Substitutions in an antibody Fv against UPF0102 protein BR63_06075

The target is UPF0102 protein BR63_06075 from Bacillota: MDRKRMGQVAEEAAVHYLKHQGYQILERNYRSPLGEIDIIAEDRNTLVFIEVRSRQGTRFGLPQETVNWAKQQKVKRIATHYLKTKNAWKKACRFDVVGILFNEEGEVKSLELIRDAF

The starting Fv, numbered sequentially along each chain, is: VH: EVQLVQSGAEVKKPGASVKVSCKASGYTFTDYYMHWVRQAPGQGLEWIGGINPKRGRTKYRQKFQGRVTMTADTSTSTVYMELSSLRSEDTAVYYCAREKLPSAPYLTRRALDVWGQGTLVTVSS VL: DVQVTQSPSSLSASVGDRVTITCRSSQSTGNIIKFVTISWYLHKPGKAPQLLIYEDTNRASGVPDRFSGSGSGTDFTLTISSLQPEDFATYYCMQSWDGSLTFGQGTKVEIK

Backbone model:
Amino acid sequence: MDRKRMGQVAEEAAVHYLKHQGYQILERNYRSPLGEIDIIAEDRNTLVFIEVRSRQGTRFGLPQETVNWAKQQKVKRIATHYLKTKNAWKKACRFDVVGILFNEEGEVKSLELIRDAF
Amino acid sequence: EVQLVQSGAEVKKPGASVKVSCKASGYTFTDYYMHWVRQAPGQGLEWIGGINPKRGRTKYRQKFQGRVTMTADTSTSTVYMELSSLRSEDTAVYYCAREKLPSAPYLTRRALDVWGQGTLVTVSS
Amino acid sequence: DVQVTQSPSSLSASVGDRVTITCRSSQSTGNIIKFVTISWYLHKPGKAPQLLIYEDTNRASGVPDRFSGSGSGTDFTLTISSLQPEDFATYYCMQSWDGSLTFGQGTKVEIK
Repeated sequence: MDRKRMGQVAEEAAVHYLKHQGYQILERNYRSPLGEIDIIAEDRNTLVFIEVRSRQGTRFGLPQETVNWAKQQKVKRIATHYLKTKNAWKKACRFDVVGILFNEEGEVKSLELIRDAF
Repeated sequence: EVQLVQSGAEVKKPGASVKVSCKASGYTFTDYYMHWVRQAPGQGLEWIGGINPKRGRTKYRQKFQGRVTMTADTSTSTVYMELSSLRSEDTAVYYCAREKLPSAPYLTRRALDVWGQGTLVTVSS
Repeated sequence: DVQVTQSPSSLSASVGDRVTITCRSSQSTGNIIKFVTISWYLHKPGKAPQLLIYEDTNRASGVPDRFSGSGSGTDFTLTISSLQPEDFATYYCMQSWDGSLTFGQGTKVEIK
């Protein structure tokens, strides 16, 4: 499977699941001068910034799957830009990670949602 | 008009094998996975396995692993299921069923939208 | 081994009644969620099963709008809003996961 297509399908799967979990999707592929956030959503009264990661294989937990520290700081800075732009400084904020596992056929097999991941 | 037409009823003795056919028409045979499902008397529906007719790749329920073989003949648009070492509890109506294409790329979930008429297989001593 | 539990196993109802059938799929483990959906089937003796609902909530072509599906996580529901004479049948949910299909035990809907 093409890595660009895999990333697109993974984001669509993540959005599907987050809506099922009661998240309200506010933005997809939010762009700022500092970079991009995959998904911005609201979970009850919390503004959630979400990174989507994917891999193909038989298990979760095999890769080097945490968002590295540099990426975490970048996402936090982009989130700050979003808060400024939306005048949302007083909202509680959280950073979630969604991992998508694809099987050999290129189908979504499993999902891991890590709330408050960083 | 999409149709799945199965071979006729069979009577077998314990220990024998049976091979049921399922001929597809009205659609591009190799674009759709095909599944086999059975119902024994007084029981619910039971998935046996499925086949990708383009690649010949199969997946079987563990209970049937080693006793079932599924094949596809693309020249005749026909899927076959062979079940060996038959026992009386294998008496059932056997259905072939076509897997519906998903409505979105991330929805790779399998639903069975077109069914054959069923083939009664009776295993009696 | 993946399990799908359907309830009730049978019910008696009258024409015009609202009927609800539930399907519970296998449990998720910790933070890892199996990415599953449910489809629903109607089965009458002597006939092939008929797809009613696919991908949790979508009605199959030609299925009357009195049939609806809903679901959240591991719990899924088929609702028949006003039961008709032709609706007395056995209903099955089916879970799909990683290329494997698993039917529920079935719910027989009988005339009261």

All structures and binding effects described here are computed, not measured.

Round 1 tests heavy p.Arg55Asn + light p.Ile32Val + light p.Ile33Phe. Heavy Arg55 has no stable contact. In CDR-L1, light Ile32 rests against target Phe60 and Glu112, while light Ile33 meets target Tyr17 and forms a main-chain hydrogen bond with target Leu111. The variant is expected to be a much weaker binder than the start, which remains the reference. It cannot be placed reliably on the target. Phenylalanine may crowd the backbone pairing, but its effect is not isolated.

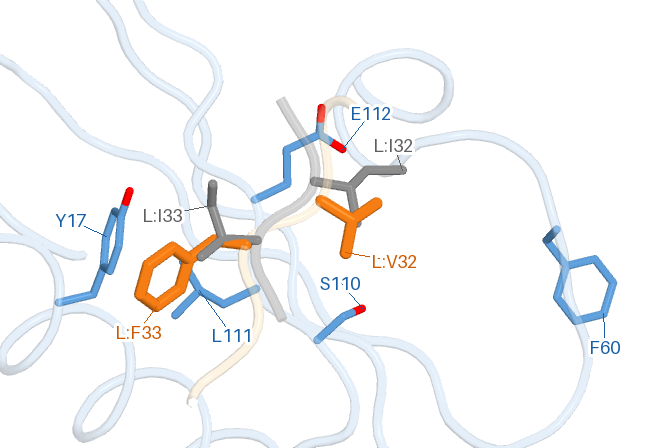
Light p.Ile33Phe + p.Ile32Val near target Tyr17, Phe60 and Leu111, with old side chains gray, new ones orange and target residues blue. Here and below, any dashes link polar atoms that lie close in one sampled model; the text goes by what most predictions agree on, which may be fewer bonds.

Round 2 makes light p.Asn31Lys, replacing a CDR-L1 residue that lies against target Glu112. This is expected to reduce affinity sharply. No dependable complex emerges, although lysine might seem to suit a glutamate neighbor. The site may lack room for a long, charged side chain.

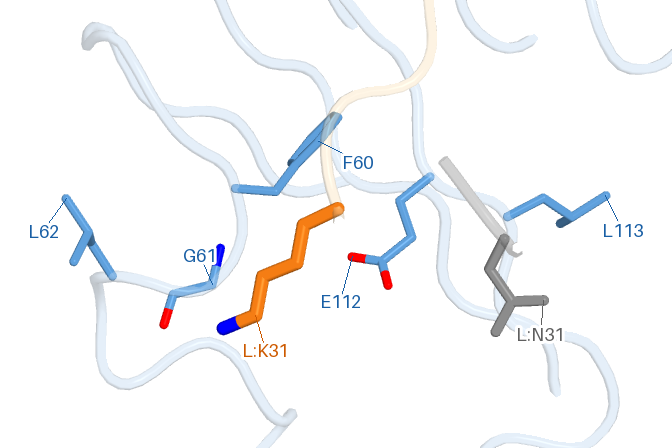
Light p.Asn31Lys overlaid on the reference pose, near target Phe60 and Glu112.

Round 3 combines light p.Ile32Thr + p.Val36Ile + p.Thr37Phe in CDR-L1. Of the original residues, only light Ile32 has steady contacts, with target Phe60 and Glu112. The set is expected to enhance affinity and becomes the reference. Light Thr32 now meets target Ser110, light Phe37 lies against target His16, and light Ile36 has no lasting partner. The pose shifts: heavy Tyr106 moves from target Glu12 and Ala13 to Arg5, Met6 and Val9, and heavy Tyr33 loses its hydrogen bond to target Glu105. Pairing an aromatic ring with histidine and a small polar residue with serine could both help, but their contributions cannot be separated.

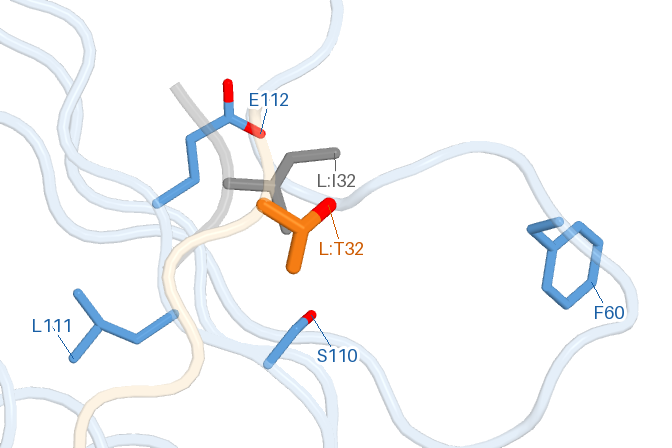
Light p.Ile32Thr with target Phe60, Ser110 and Glu112.

Round 4 introduces light p.Ile33Val + p.Asp56Asn + p.Asp98Tyr. Light Ile33 contacts target Tyr17 and the Leu111 backbone, light Asp56 hydrogen-bonds to target His16, and light Asp98 bonds to target Asn103 and the Val108 backbone. A much weaker binder is expected, with no trustworthy pose. Reduced nonpolar packing or the removal of either carboxylate could be responsible.

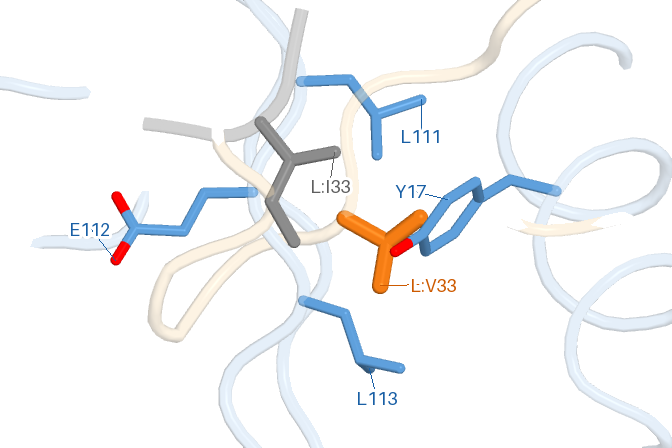
Light p.Ile33Val overlaid on the reference pose, near target Tyr17 and Leu111.

Round 5 tests heavy p.Arg57Ile + light p.Asn31Val + light p.Gly99Glu. Heavy Arg57 in CDR-H2 forms a salt bridge with target Glu105. Light Asn31 now only grazes target Glu112, as light Gly99 does target Asn103 and Glu107. The combination is expected to reduce affinity greatly. Its geometry is unresolved, but removing a positive charge and adding a negative one plausibly suits this acidic target loop poorly.

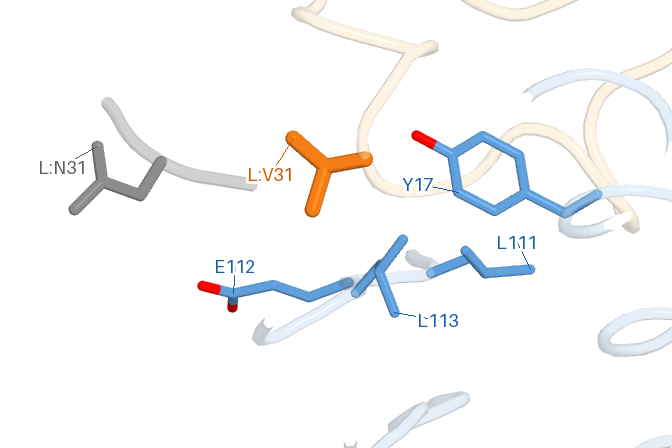
Light p.Asn31Val overlaid on the reference pose, near target Tyr17 and Glu112.

Round 6 makes heavy p.Arg57Lys + heavy p.Ala104Phe + light p.Glu55Lys. Heavy Arg57 pairs with target Glu105, while heavy Ala104 and light Glu55 brush target Arg5 and His16, respectively. The variant is expected to be a far weaker binder and has no reliable placement. Keeping a positive charge at heavy position 57 is not enough in this combination, where added bulk or the light-chain charge reversal may also interfere.

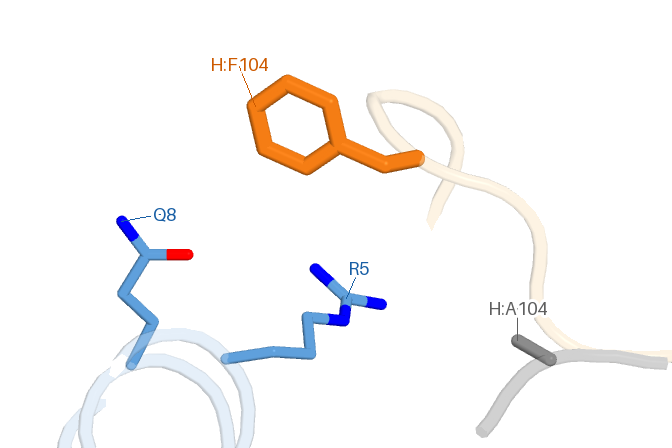
Heavy p.Ala104Phe overlaid on the reference pose, near target Arg5 and Gln8.

Round 7 combines heavy p.Arg57Thr + light p.Phe35Leu + light p.Phe37Thr. Heavy Arg57 bridges to target Glu105 and light Phe37 contacts target His16, whereas light Phe35 has no steady partner in this reference. Affinity is expected to be greatly reduced. No convincing complex forms in the prediction, possibly because the short threonines replace neither the salt bridge nor the aromatic contact.

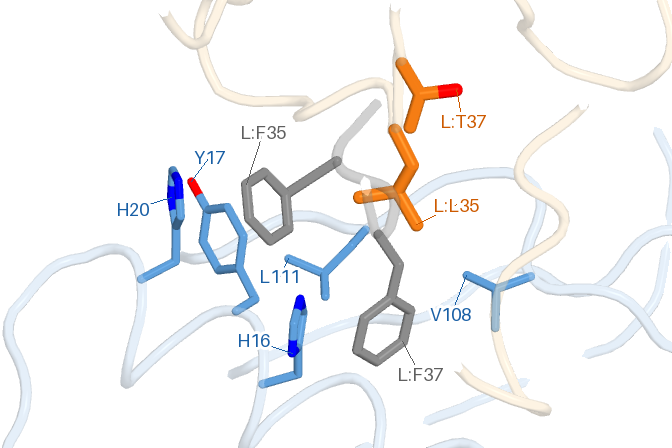
Light p.Phe35Leu + p.Phe37Thr with target His16, Tyr17 and Val108.

Round 8 tests heavy p.Arg109Tyr in CDR-H3, where the arginine makes only marginal contact with target Glu12. The substitution is expected to reduce affinity. The tyrosine finds no stable partner, and the Fv adopts a different pose. The positive charge may help orient the loop on an acidic surface even without close contact.

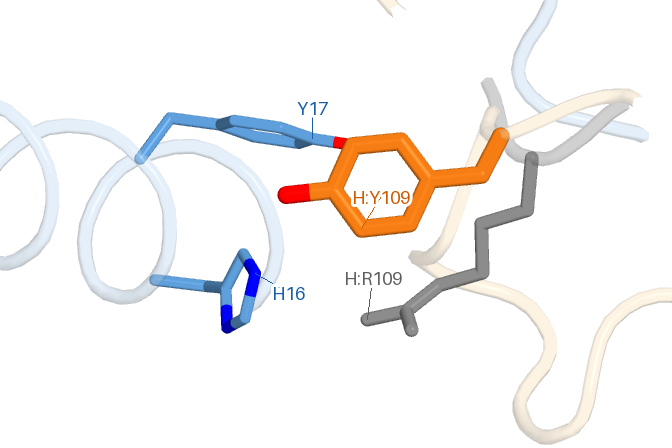
Heavy p.Arg109Tyr with target His16 and Tyr17, the earlier binder overlaid on the new pose.

Round 9 makes heavy p.Leu107Tyr. This CDR-H3 leucine forms main-chain hydrogen bonds with target Gly106 and Val108 and leans on target Glu107. The variant is expected to be a stronger binder and is carried forward as the reference. Tyrosine keeps those interactions and also covers target Gly106. Elsewhere, heavy Tyr106 gains a backbone hydrogen bond with target Arg5, and light Phe35 settles against target Ala13 and Val108. Heavy Thr108 loses contact with target Val9, and light Asp98 loses its backbone bond to target Val108. A flat ring probably fits well over the backbone that glycine leaves exposed.

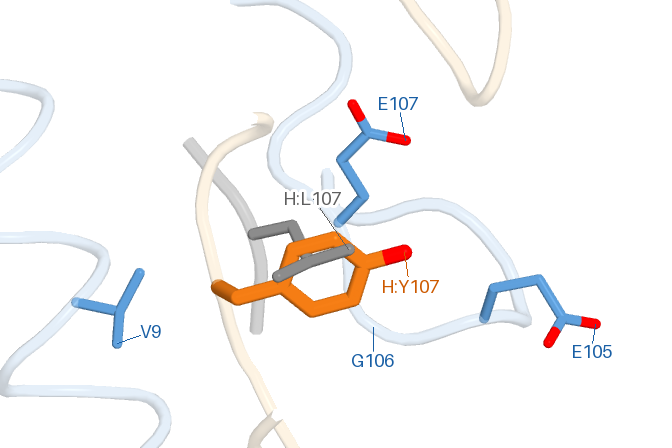
Heavy p.Leu107Tyr with target Val9, Gly106 and Glu107.

Round 10 introduces heavy p.Thr108Leu at the neighboring position, which touches target Val108. Affinity is expected to be essentially unchanged, and the reference stays. Leucine reaches target Val9, Glu12 and Ala13 on the helix as well as Val108, so broader contact alone does not ensure a predicted gain.

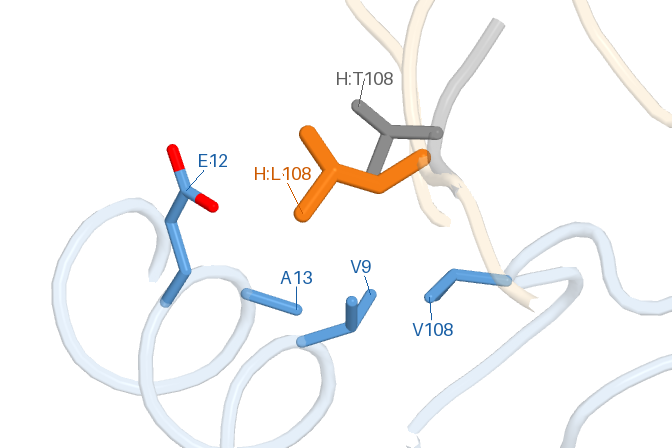
Heavy p.Thr108Leu with target Val9, Glu12, Ala13 and Val108.

Round 11 tests heavy p.Thr108Leu + light p.Asn31Lys + light p.Lys34Arg. Heavy Thr108 contacts target Val108, light Asn31 lies against target Glu112, and light Lys34 skims target Lys109 and Ser110. A far weaker binder is expected, and its placement is uncertain. Light Lys31 is the likeliest cause, since it is strongly unfavorable alone in round 2, whereas heavy Leu108 alone is neutral.

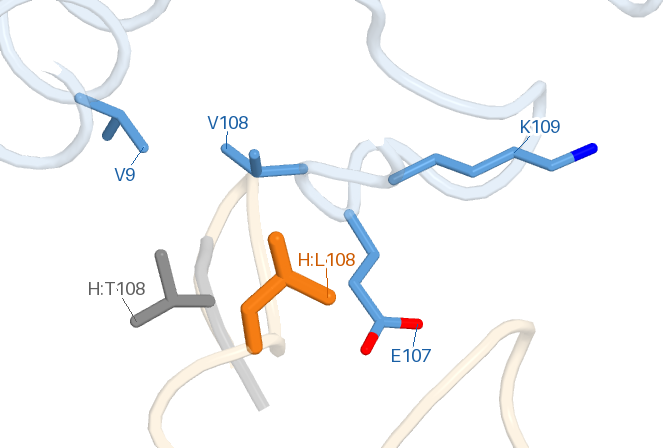
Heavy p.Thr108Leu overlaid on the reference pose, near target Val9 and Val108.

Round 12 tests heavy p.Leu101Thr + heavy p.Thr108Leu + light p.Lys34Arg. Heavy Leu101 has no persistent contact, heavy Thr108 touches target Val108, and light Lys34 just reaches target Lys109 and Ser110. Together the substitutions are expected to enhance affinity, and all enter the reference. Heavy Leu108 again spans target Val9, Glu12, Ala13 and Val108, heavy Thr101 has no steady partner, and light Arg34 stays peripheral. These contacts do not explain the advantage over round 10, though an indirect effect on loop shape is possible.

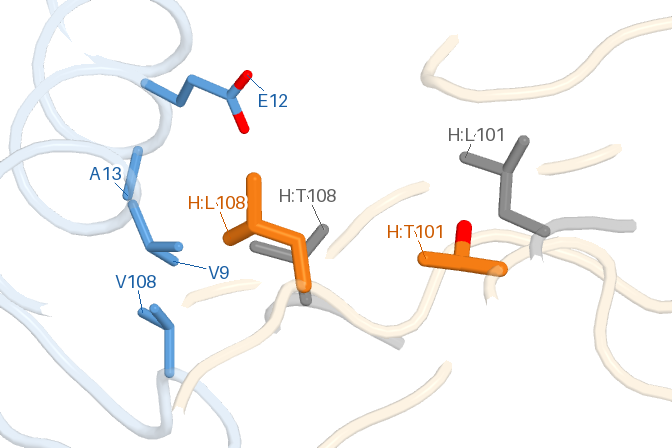
Heavy p.Thr108Leu + p.Leu101Thr with target Val9, Glu12, Ala13 and Val108.

Round 13 combines heavy p.Tyr107Phe + heavy p.Leu108Phe + light p.Trp97Phe. Heavy Tyr107 runs along target Gly106 to Val108, and heavy Leu108 sits between the target helix and Val108. Light Trp97 in CDR-L3 rests on target Lys109 and hydrogen-bonds to its backbone. The set is expected to reduce affinity severely, and no pose is well supported. Phenylalanine lacks the hydrogen-bond donor of tryptophan and may be too bulky at heavy position 108.

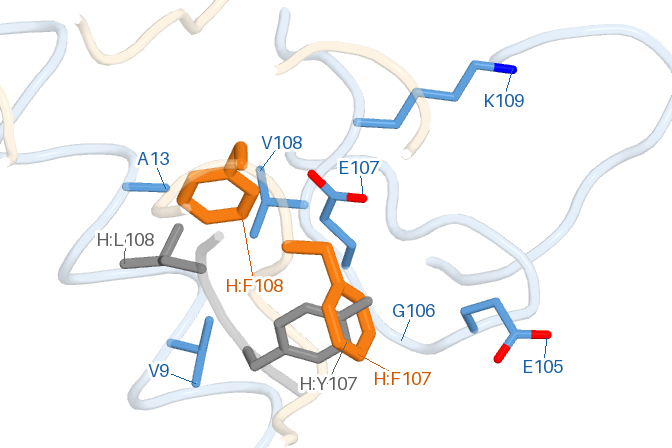
Heavy p.Leu108Phe + p.Tyr107Phe overlaid on the reference pose, near target Val9, Ala13, Gly106 and Val108.

Round 14 makes heavy p.Asn52Ser + p.Tyr107Phe + p.Leu108Val. Heavy Asn52 lightly touches target Glu105, heavy Tyr107 pairs with the target loop backbone, and heavy Leu108 contacts target Val9, Glu12, Ala13 and Val108. This variant is expected to be a much weaker binder, with no settled geometry. It shares heavy Phe107 with round 13, which hints at a role for the tyrosine hydroxyl. However, earlier references accommodate leucine there, so the cause remains open.

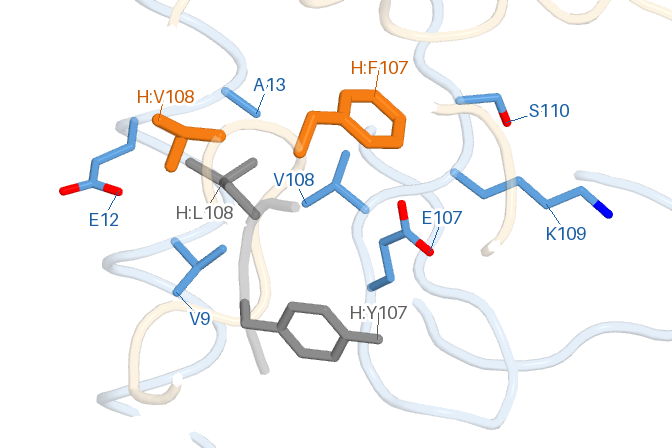
Heavy p.Tyr107Phe + p.Leu108Val overlaid on the reference pose, near target Val9, Glu107 and Val108.

Round 15 introduces heavy p.Tyr33Ile + p.Arg109Asn + p.Arg110Lys. Heavy Tyr33 grazes target Glu105, and in this reference heavy Arg109 and Arg110 form salt bridges with target Glu107 and Glu12, respectively. A large reduction in affinity is expected. The new contacts cannot be assigned, but disrupted charge pairing is a plausible cause, in line with round 8.

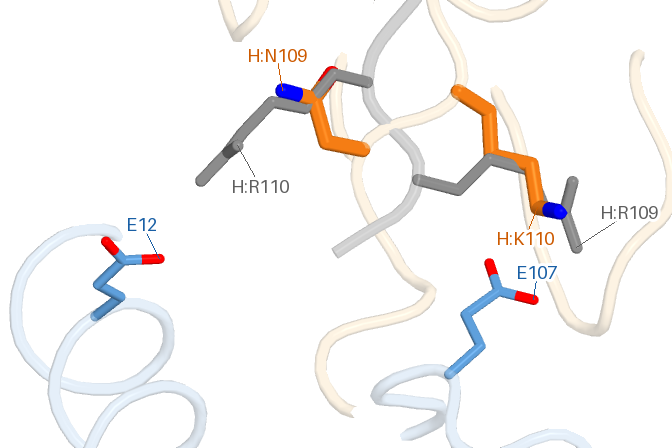
Heavy p.Arg110Lys + p.Arg109Asn overlaid on the reference pose, near target Glu12 and Glu107.

Round 16 tests light p.Phe35Tyr + p.Asp98Tyr + p.Gly99Lys. Light Phe35 contacts target Ala13, His16 and Val108 and pairs with the Lys109 backbone. Light Asp98 hydrogen-bonds to target Asn103 and forms a salt bridge with Lys109, and light Gly99 makes a backbone hydrogen bond with target Glu107. The result is expected to be a far weaker binder, for which no credible pose appears. A hydroxyl in a largely nonpolar site, the lost salt bridge or a side chain replacing glycine could each contribute.

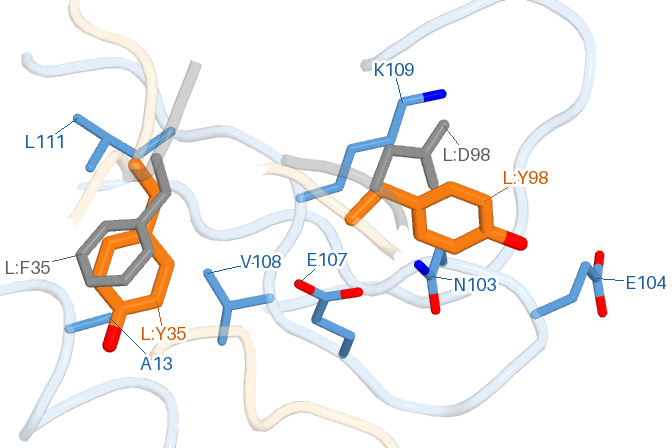
Light p.Phe35Tyr + p.Asp98Tyr overlaid on the reference pose, near target Ala13, Asn103 and Lys109.

Round 17 combines heavy p.Asn52Glu + heavy p.Arg57Tyr + light p.Trp97Arg. Heavy Asn52 borders target Glu105, heavy Arg57 forms a salt bridge with it, and light Trp97 engages target Lys109. The substitutions are expected to reduce affinity greatly. The complex is poorly defined, perhaps because like charges are introduced beside both target residues.

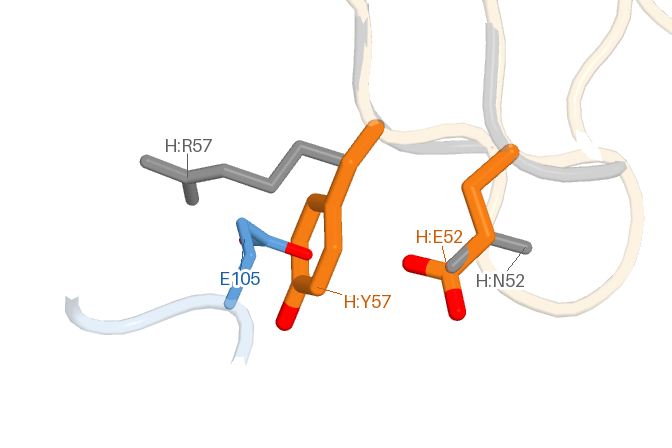
Heavy p.Arg57Tyr + p.Asn52Glu overlaid on the reference pose, near target Glu105.

The best design is the round 12 reference, carrying heavy p.Leu101Thr + p.Leu107Tyr + p.Thr108Leu and light p.Ile32Thr + p.Lys34Arg + p.Val36Ile + p.Thr37Phe. It is expected to be a much stronger binder than the start, and its interface is predicted with moderate confidence.

Its sequence is: VH: EVQLVQSGAEVKKPGASVKVSCKASGYTFTDYYMHWVRQAPGQGLEWIGGINPKRGRTKYRQKFQGRVTMTADTSTSTVYMELSSLRSEDTAVYYCAREKTPSAPYYLRRALDVWGQGTLVTVSS VL: DVQVTQSPSSLSASVGDRVTITCRSSQSTGNTIRFIFISWYLHKPGKAPQLLIYEDTNRASGVPDRFSGSGSGTDFTLTISSLQPEDFATYYCMQSWDGSLTFGQGTKVEIK

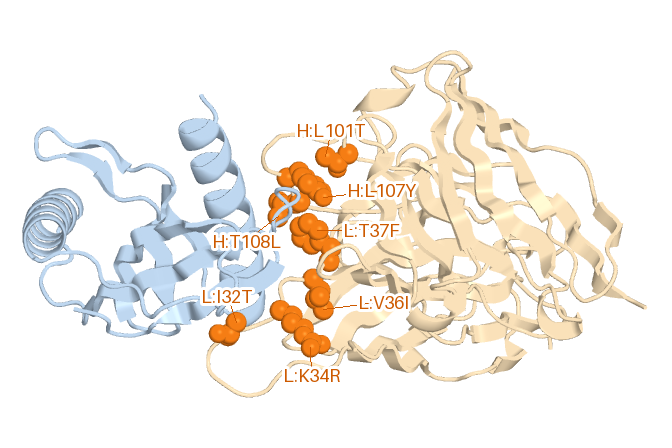
The final complex, with the target pale blue, the binder pale orange and side chains that differ from the start as orange spheres.

The predictions favor a binder that pairs with the target backbone from Gly106 to Leu111 while covering the adjacent helix. Heavy Tyr107, light Ile33 and light Phe35 supply that pairing, and the tyrosine is the only substitution with an isolated predicted benefit. Aromatic or aliphatic side chains cover the helix: heavy Tyr106 at target Arg5, Met6 and Val9, heavy Leu108 at target Val9 and Ala13, light Phe35 and Phe37 at target His16, and light Ile33 at target Tyr17. Around them, the predictions favor complementary charges, with heavy Arg57, Arg109 and Arg110 facing target Glu105, Glu107 and Glu12, and light Asp98 facing target Lys109. Light Trp97 and Asp56 add hydrogen bonds.

The clearest things to avoid are lysine at light position 31 and tyrosine at heavy position 109, each unfavorable alone. Removing salt bridges, placing like charges together and resizing light Ile33, Phe35 or Trp97 are also disfavored in the predictions, although that evidence comes only from combined substitutions.